Q: What is the target?

A: NmtR, a bacterial helix-turn-helix transcriptional regulator. The site considered here spans helices, strands and loops, including a glycine-rich N-terminal stretch.

Q: Here is the target: MATEPGTQGGCAGLLKILADETRLAVVRQLMDGPKHVGDINASLELEQSLLSHHLKVLREAGLVLSRRDGKAVLYSLAPEYRSSLPGEAIDLGCCLISFDDITG

And the starting nanobody, numbered sequentially along its chain: DVQLVESGGGLVQAGGSLGLSCAASGTIHFITKMGWYRQAPGKQREMVATSNVYGFKRYADSAKGRFTISRDNAKNTVYLQMNSLKPEDTAVYYCNYLLLQPDGDSVEYWGQGTQVTVSS

The two are predicted to dock like this:
């Protein structure tokens, strides 16, 4: 059966996408709201084609959305993954990923 | 362009069941998510169920255990089986597809909506 734990599917697929230092950093930035590509790259300082690759992976996974905003493209965290809890967290439905120290 | 065709709505008594379907046609590059949303009179539209590109399904708390989302990727069709219906399930139900265009833009498409009315 194709539903065994640890196989490629569902929640595991999303976790694999997030198990990349660059993609995780992109998603964390988008928790503060939508950002243009240049703003995302301000702290990452990646070559443009490499950042574009990571954004494509995130878009195809449905973790981020992109939309034309005038002359630029805005990226945003897909709203179903935003946590209602205070702090920096992603709600995957199957699990919650928190980046903040809860004591903060 | 993409067109969504919904079917299956109607009037049903409390405790009953309905099956909704929504087929997408037209030029489709890449579907990242299919889903069902609903809007009751005087309320905000809310998610009912979604299925992403990896087959992971999410349900609103109000739908868990009673509703089942499924999809047929070959037909670009998403289904919602609704069992044990309650009067509070009365709403217009919309299918929603999230697509990527070849240029990388995310685009949402919505169906016209189908009325589901659950009488007590």
């Amino acid at each position: 059966m194709a539903t065994e734990p640890g196989t490629q599917g569902g929640c595991a697929g999303l976790l694999k996408i997030l198990a990349d230092e660059t993609r995780l950093a992109v998603v964390r930035q988008l928790m503060d709201g939508p950002k243009h590509v240049g703003d995302i790259n301000a702290s990452l300082e990646l070559e443009q084609s490499l950042l574009s690759h990571h954004l494509k992976v995130l878009r195809e996974a449905g973790l981020v959305l992109s939309r034309r905003d005038g002359k630029a493209v805005l990226y945003s965290l897909a709203p179903e993954y935003r946590s209602s809890l205070p702090g920096e967290a992603i709600d995957l439905g199957c699990c919650l990923i928190s980046f903040d120290d809860i004591t903060g | 362009d993409v067109q969504l065709v919904e079917s299956g709505g109607g009037l049903v008594q409390a405790g009953g069941s309905l099956g909704l379907s929504c087929a997408a046609s037209g030029t489709i590059h890449f579907i990242t998510k299919m889903g069902w949303y609903r809007q009751a009179p005087g309320k905000q539209r809310e998610m009912v169920a979604t299925s992403n590109v990896y087959g992971f399904k999410r349900y609103a708390d109000s739908a868990k255990g009673r509703f089942t989302i499924s999809r047929d990727n070959a037909k670009n069709t998403v289904y919602l089986q609704m069992n044990s219906l309650k009067p509070e399930d009365t709403a217009v139900y919309y299918c929603n597809y999230l697509l990527l265009q070849p240029d990388g833009d995310s685009v949402e498409y919505w169906g016209q909506g189908t009325q589901v009315t659950v009488s007590s």

What are the answers based on?

A: Every structure and every effect on binding is computed rather than measured.

Q: The starting binder has no reliable pose, so its contacts are unknown. Would p.Tyr54Arg + p.Phe56Thr + p.Leu98Val, in binding loops CDR2 and CDR3, bind less well?

A: Yes, less well by prediction. The pose stays uncertain, leaving no contacts to explain why.

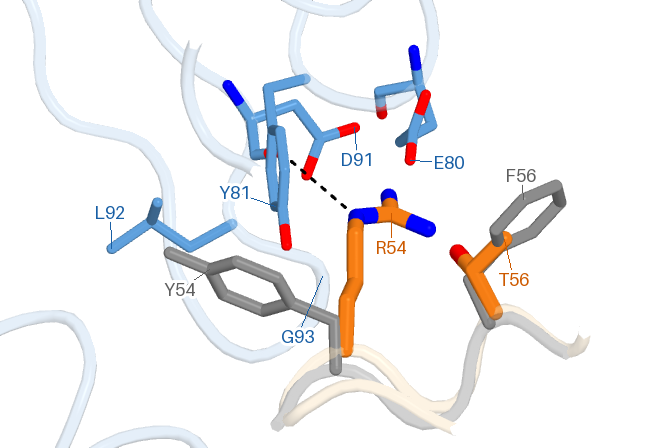
Binder p.Tyr54Arg + p.Phe56Thr near target Glu80, Tyr81 and Asp91, old binder overlaid on the new pose, with old side chains gray, new ones orange and target residues blue. Dashes in these pictures mark polar contacts in a single prediction; the description keeps to bonds found in a majority of the models.

Q: Does p.Tyr54Ser + p.Phe56Ile + p.Leu100Gly + p.Ser106Tyr retain less affinity than the start?

A: Yes, it is predicted to retain less, again without a dependable pose.

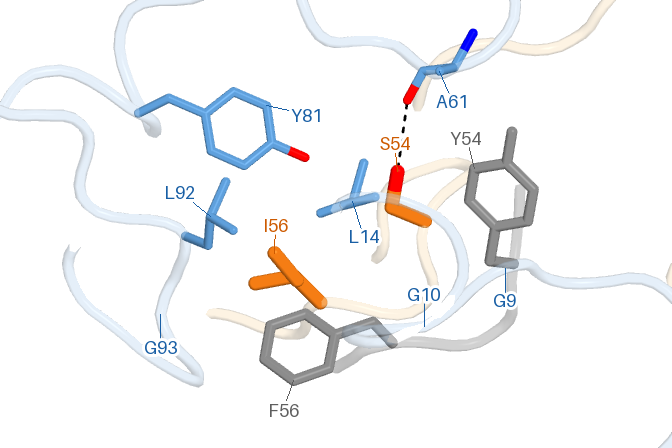
Binder p.Tyr54Ser + p.Phe56Ile near target Gly10, Leu14 and Ala61.

Q: True or false: with p.Thr32Leu in CDR1, the binder no longer binds as well.

A: True, modelled binding weakens, and the placement is too uncertain to suggest why.

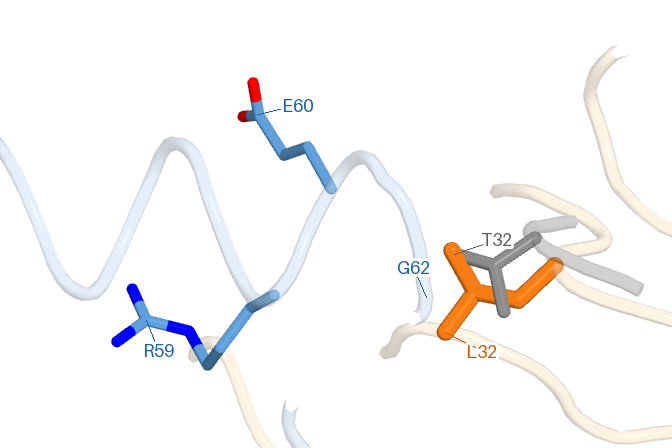
Binder p.Thr32Leu near target Arg59, Glu60 and Gly62.

Q: Would p.Phe56Tyr + p.Ser106Leu bind less well?

A: Yes, that is the prediction, still with no settled pose. The start remains the running best.

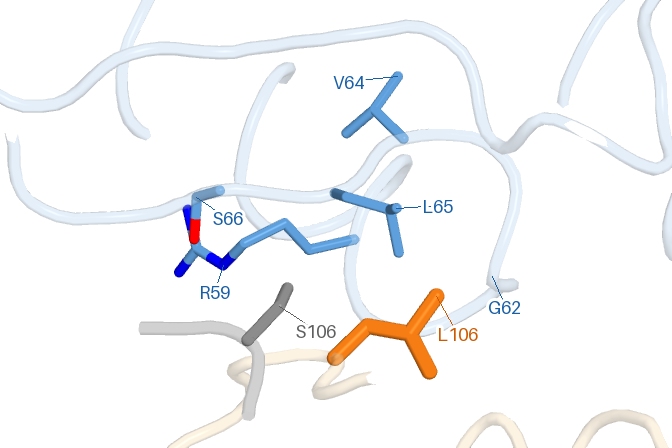
Binder p.Ser106Leu near target Leu65 and Ser66.

Q: Does p.Asp105Glu in CDR3 retain less affinity?

A: No, it is predicted to hold more and becomes the running best. A credible pose emerges, with binder Glu105 against target Arg67. The extra methylene may help the acidic side chain reach this basic neighbour.

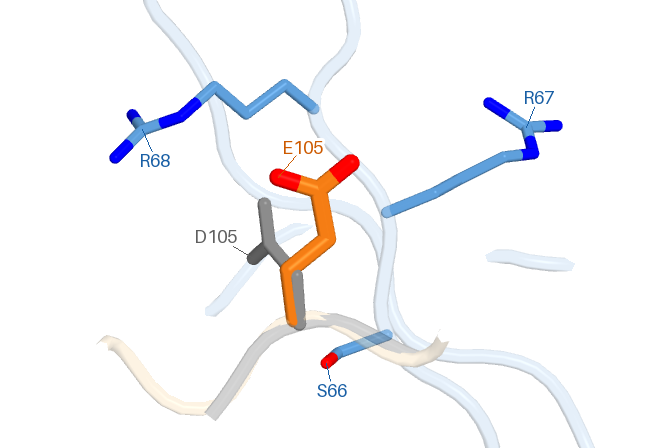
Binder p.Asp105Glu near target Ser66, Arg67 and Arg68.

Q: Binder Tyr54 now touches target Gly10, Gly13, Leu14, Ile17 and Ala61, with a backbone hydrogen bond to Gly10. Binder Phe56 meets target Gly10, Cys11, Gly93 and Cys94. True or false: p.Tyr54Leu + p.Phe56Ser weakens binding.

A: False; predicted binding is far better, and both carry forward. Leu54 sits against target Gly13, Leu14 and Ala61, Ser56 touches target Gly10, and binder Arg58 reaches target Gly93. Shedding two rings may let CDR2 settle against this nonpolar patch, though neither substitution is tested alone.

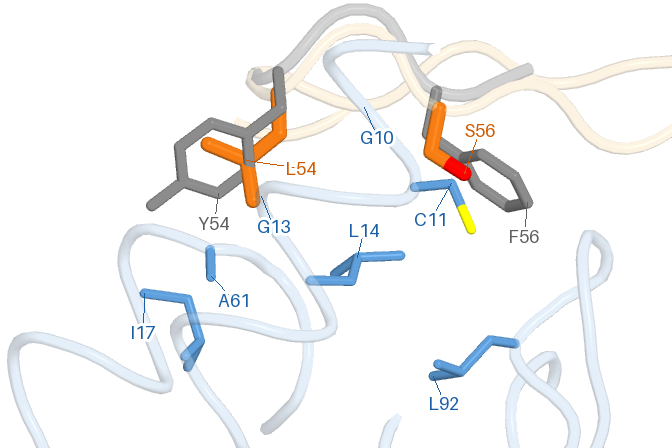
Binder p.Tyr54Leu + p.Phe56Ser near target Gly10, Gly13, Leu14 and Ala61.

Q: Binder Phe30 touches target Glu60, binder Leu100 touches target Arg59 and Glu60, and binder Lys57 has no stable partner. Would p.Phe30Leu + p.Lys57Thr + p.Leu100Val bind less well?

A: No, it is expected to bind better, making it the running best. Leu30 keeps target Glu60, Val100 keeps target Arg59, and Thr57 hydrogen-bonds to the target's Gly6 backbone. Binder Gly104 gains a backbone bond to target Arg59, while binder Arg58 leaves target Gly93. The added bonds may account for the joint gain.

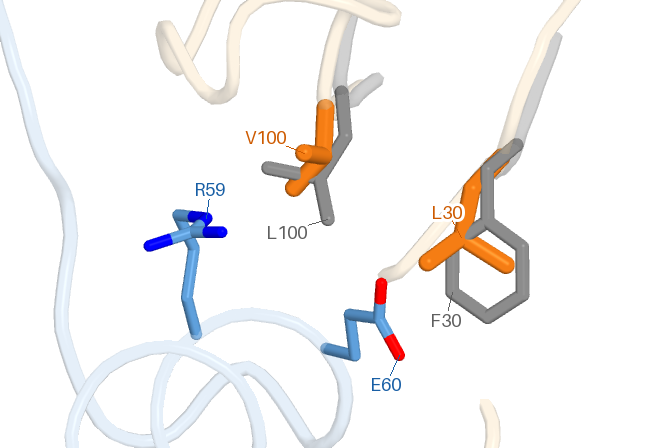
Binder p.Phe30Leu + p.Leu100Val near target Arg59 and Glu60.

Q: Binder Ser106 rests on target Leu65 and hydrogen-bonds to the target's Ser66 backbone. Binder Gly55 grazes target Gly9 and Gly10, binder Glu105 grazes target Ser66 to Arg68, and binder Tyr59 lacks a partner. Does p.Gly55Thr + p.Tyr59Ser + p.Glu105Tyr + p.Ser106Tyr retain less affinity?

A: Yes, far less in the model. The binder shifts pose, with both new tyrosines around target Asp32 and no lasting contact from Thr55 or Ser59. Losing the strand pairing is a plausible cause.

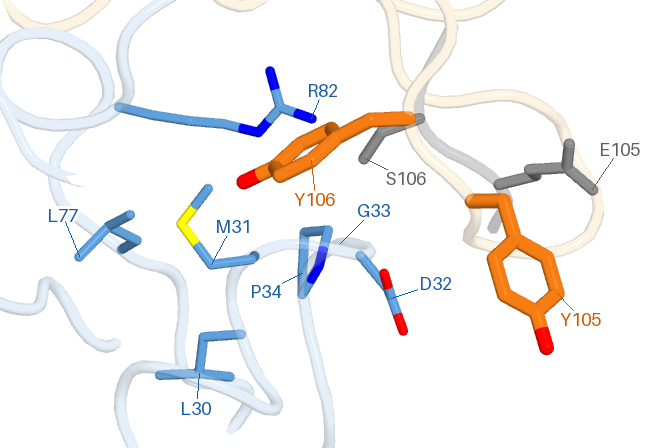
Binder p.Glu105Tyr + p.Ser106Tyr near target Met31, Asp32 and Arg82, old binder overlaid on the new pose.

Q: Binder Ile28 and Glu108 make no consistent contact. True or false: with p.Ile28Leu + p.Glu108Phe, binding falls below the running best.

A: False; it is predicted to bind about as well, and neither is kept. Leu28 stays unengaged, and Phe108 reaches target Leu65, so an added contact need not bring a gain.

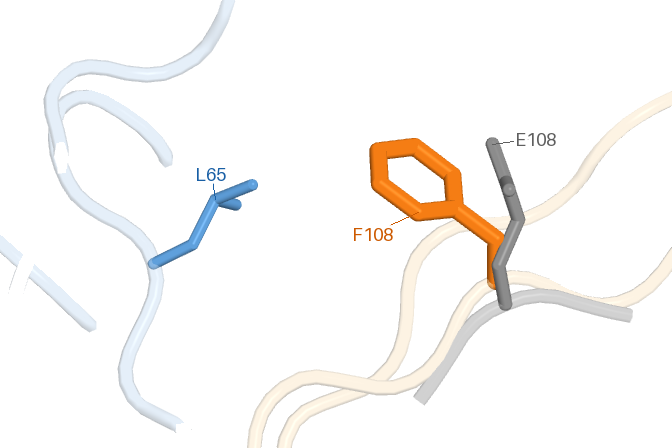
Binder p.Glu108Phe near target Leu65.

Q: Binder Leu98 touches target Leu65, and the binder's Gly104 backbone bonds to target Arg59 and Ser66. Would p.Tyr59Gln + p.Leu98Phe + p.Gly104Thr, which also replaces the unengaged tyrosine, bind less well?

A: Yes, computed binding drops. Gln59 finds no partner and Phe98 keeps target Leu65, but Thr104 only touches target Arg59, while still bonding to Ser66. That lost hydrogen bond may contribute.

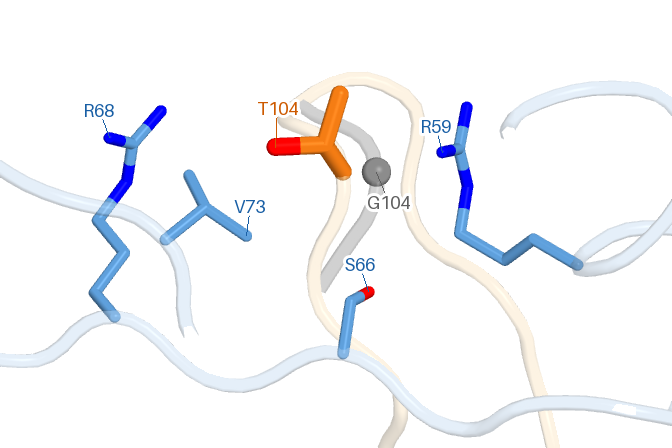
Binder p.Gly104Thr near target Arg59 and Ser66.

Q: Binder Thr32 touches target Glu60 and Gly62, and binder Asn52 hydrogen-bonds to target Tyr81. Does p.Thr32Val + p.Asn52Asp + p.Glu108Phe retain less affinity?

A: No, predicted affinity is about the same, so the running best stands. Val32 keeps only target Glu60, Asp52 loses the bond, and binder Val53 leaves target Ala61. Contacts from binder Phe108 and Arg58 to target Leu65 and Gly93, respectively, may compensate.

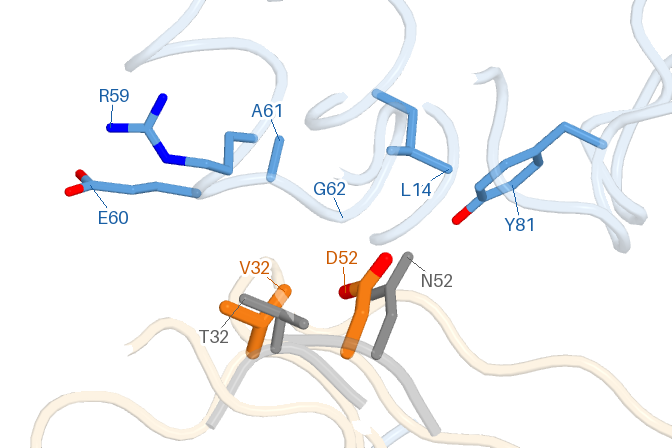
Binder p.Thr32Val + p.Asn52Asp near target Glu60 and Tyr81.

Q: Binder Leu54 lies on target Gly13 and Leu14, while binder Ser56 pairs backbones with target Gly9 and touches Gly10. Binder Tyr59 and Gly104 are as before. True or false: p.Leu54Arg + p.Ser56Asp + p.Tyr59Phe + p.Gly104Met weakens binding.

A: True, predicted binding is far weaker, with no trustworthy pose. Charges beside a nonpolar patch could be responsible, as could bulk replacing glycine.

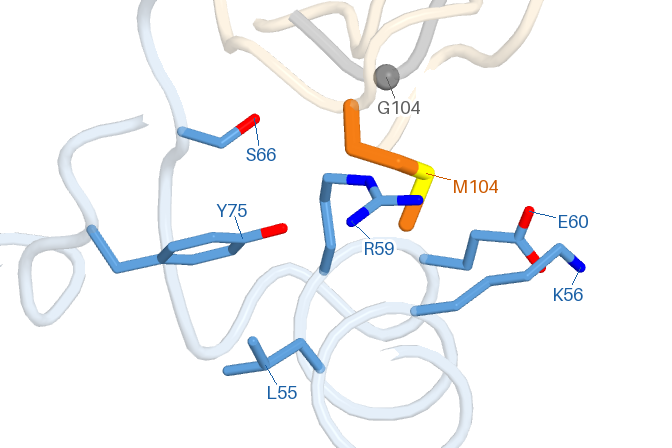
Binder p.Gly104Met overlaid on the earlier pose, near target Arg59, Ser66 and Tyr75.

Q: Binder Val53 touches target Ala61, binder Asp103 has no regular partner, and binder Thr32 still meets target Glu60 and Gly62. Would p.Thr32Val + p.Val53Asn + p.Asp103Ser bind less well?

A: No, about as well by prediction, and nothing carries forward. Asn53 bonds to the target's Glu60 backbone, Val32 touches that residue, and Ser103 stays free. Binder Leu54 gains target Ala61, and binder Thr57 pairs backbones with target Gly9. Losing binder Asn52's bond to target Tyr81 and binder Arg58's salt bridge to target Asp91 may cancel these gains.

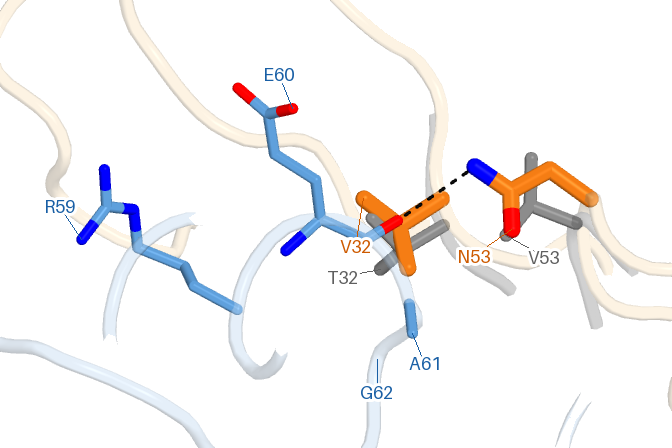
Binder p.Thr32Val + p.Val53Asn near target Glu60 and Ala61.

Q: Does p.Leu54His alone, replacing the leucine on target Gly13 and Leu14, retain less affinity?

A: Yes, far less is predicted, and the pose becomes unreliable. This round isolates binder position 54: a polar, flat ring probably suits that helical surface much less than leucine does.

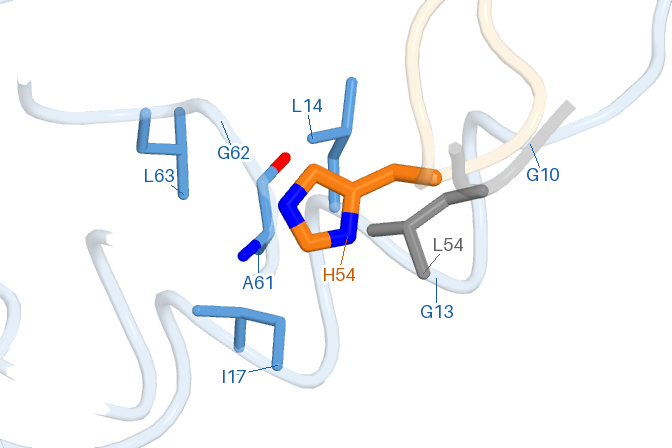
Binder p.Leu54His overlaid on the earlier pose, near target Gly13, Leu14 and Ile17.

Q: True or false: with p.Val53Arg + p.Leu54Val, changing the residues on target Ala61, Gly13 and Leu14, the binder no longer binds as well.

A: True, modelled binding falls sharply, without a clear pose. Valine may be too short or arginine too bulky; their effects cannot be separated.

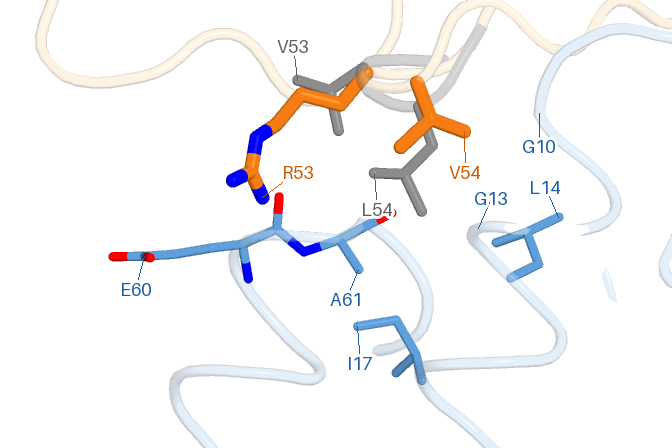
Binder p.Val53Arg + p.Leu54Val overlaid on the earlier pose, near target Leu14, Glu60 and Ala61.

Q: Binder Asn52 and Thr57 bond to target Tyr81 and Gly6, respectively, and binder Gly55 skims target Gly9 and Gly10. Would p.Asn52Ile + p.Val53Thr + p.Gly55Ser + p.Thr57Phe, also changing the valine on target Ala61, bind less well?

A: Yes, far less well in the prediction, with no reliable placement. Removing hydrogen-bonding side chains and a flexible glycine together may disrupt CDR2.

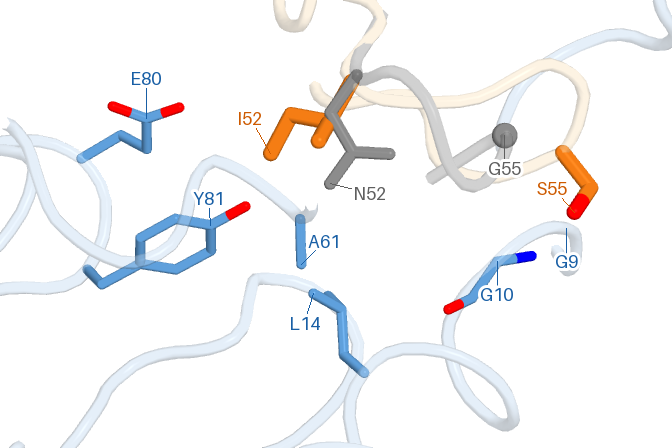
Binder p.Asn52Ile + p.Gly55Ser overlaid on the earlier pose, near target Gly9, Gly10 and Tyr81.

Q: Binder Lys33 forms a salt bridge with target Glu80, while binder Leu30 and Leu98 touch target Glu60 and Leu65, respectively. Does p.Leu30Asn + p.Lys33His + p.Leu98Met retain less affinity?

A: Yes, expected affinity is lower. Met98 keeps its contact, but Asn30 disengages and His33 offers target Glu80 only a hydrogen bond. Mostly neutral histidine probably replaces lysine poorly, though the other substitutions may contribute.

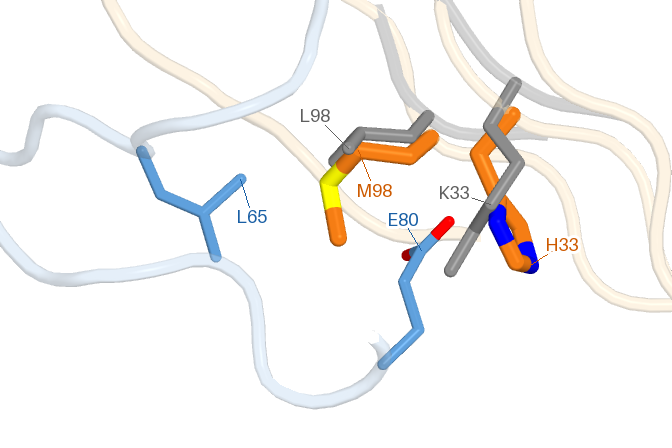
Binder p.Lys33His + p.Leu98Met near target Glu80 and Leu65.

Q: Binder Thr32 and Val53 still cover target Glu60 to Gly62, binder Thr57 holds target Gly6, and binder Glu108 is free. True or false: p.Thr32Val + p.Val53Asn + p.Thr57Tyr + p.Glu108Phe weakens binding.

A: False; predicted binding improves, and all four are kept. Tyr57 lies along target Thr7 to Gly9, pairing backbones with Gly9. Val32 and Asn53 engage target Glu60, and Phe108 meets target Leu65. Binder Leu54 gains target Ala61, and binder Ser56 swaps packing for a backbone bond at target Gly10 and reaches Leu14. Binder Asn52 loses target Tyr81.

The other three substitutions appear in neutral rounds, which hints at Tyr57's broad ring, but no variant isolates it, and phenylalanine there belongs to a much poorer combination.

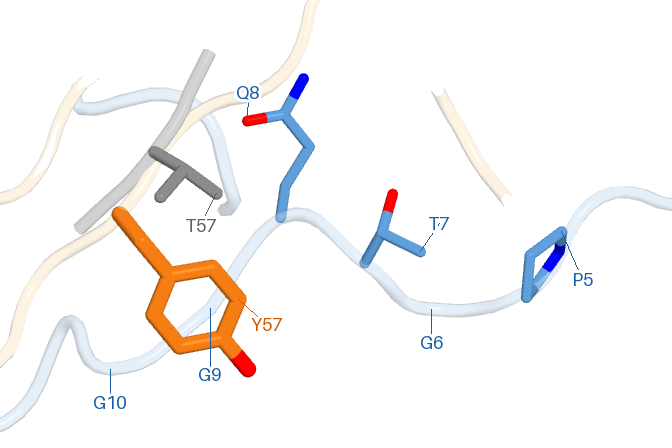
Binder p.Thr57Tyr near target Thr7, Gln8 and Gly9.

Q: Which design is best overall?

A: That one, with a confidently modelled interface and far better predicted binding than the start. It carries p.Phe30Leu + p.Thr32Val + p.Val53Asn + p.Tyr54Leu + p.Phe56Ser + p.Lys57Tyr + p.Leu100Val + p.Asp105Glu + p.Glu108Phe.

Its sequence is: DVQLVESGGGLVQAGGSLGLSCAASGTIHLIVKMGWYRQAPGKQREMVATSNNLGSYRYADSAKGRFTISRDNAKNTVYLQMNSLKPEDTAVYYCNYLLVQPDGESVFYWGQGTQVTVSS

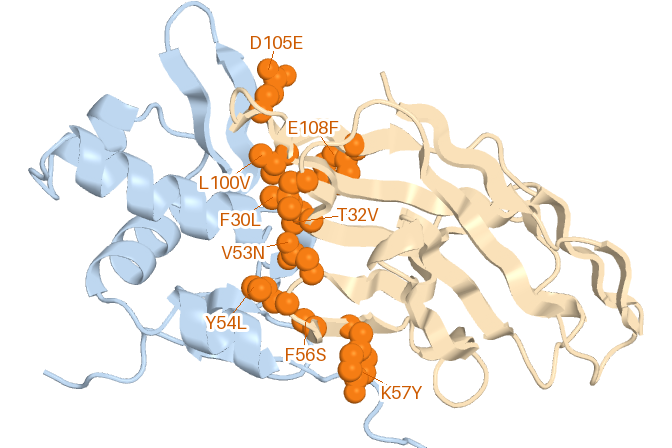
The final complex, target pale blue and binder pale orange, with side chains that differ from the start as orange spheres.

Q: What does this target want from a binder?

A: In CDR2, the predictions favor Leu54 on the nonpolar patch of target Gly13, Leu14, Ile17 and Ala61, with the binder's small Ser56 and aromatic Tyr57 pairing backbones with the target's N-terminal loop. In CDR3, they favor Glu105 beside target Arg67, small Gly104 and Ser106 bonding to target Ser66, and hydrophobic side chains at binder positions 98, 100 and 108 around target Leu65 and Arg59. Binder Leu30, Val32 and Asn53 surround target Glu60, while the binder's positive Lys33 meets target Glu80.

They disfavor histidine at binder position 54. Less certainly, because the substitutions come in groups, they also disfavor charged or shorter residues there, bulk at 104 or 106, and losing the charge at 33.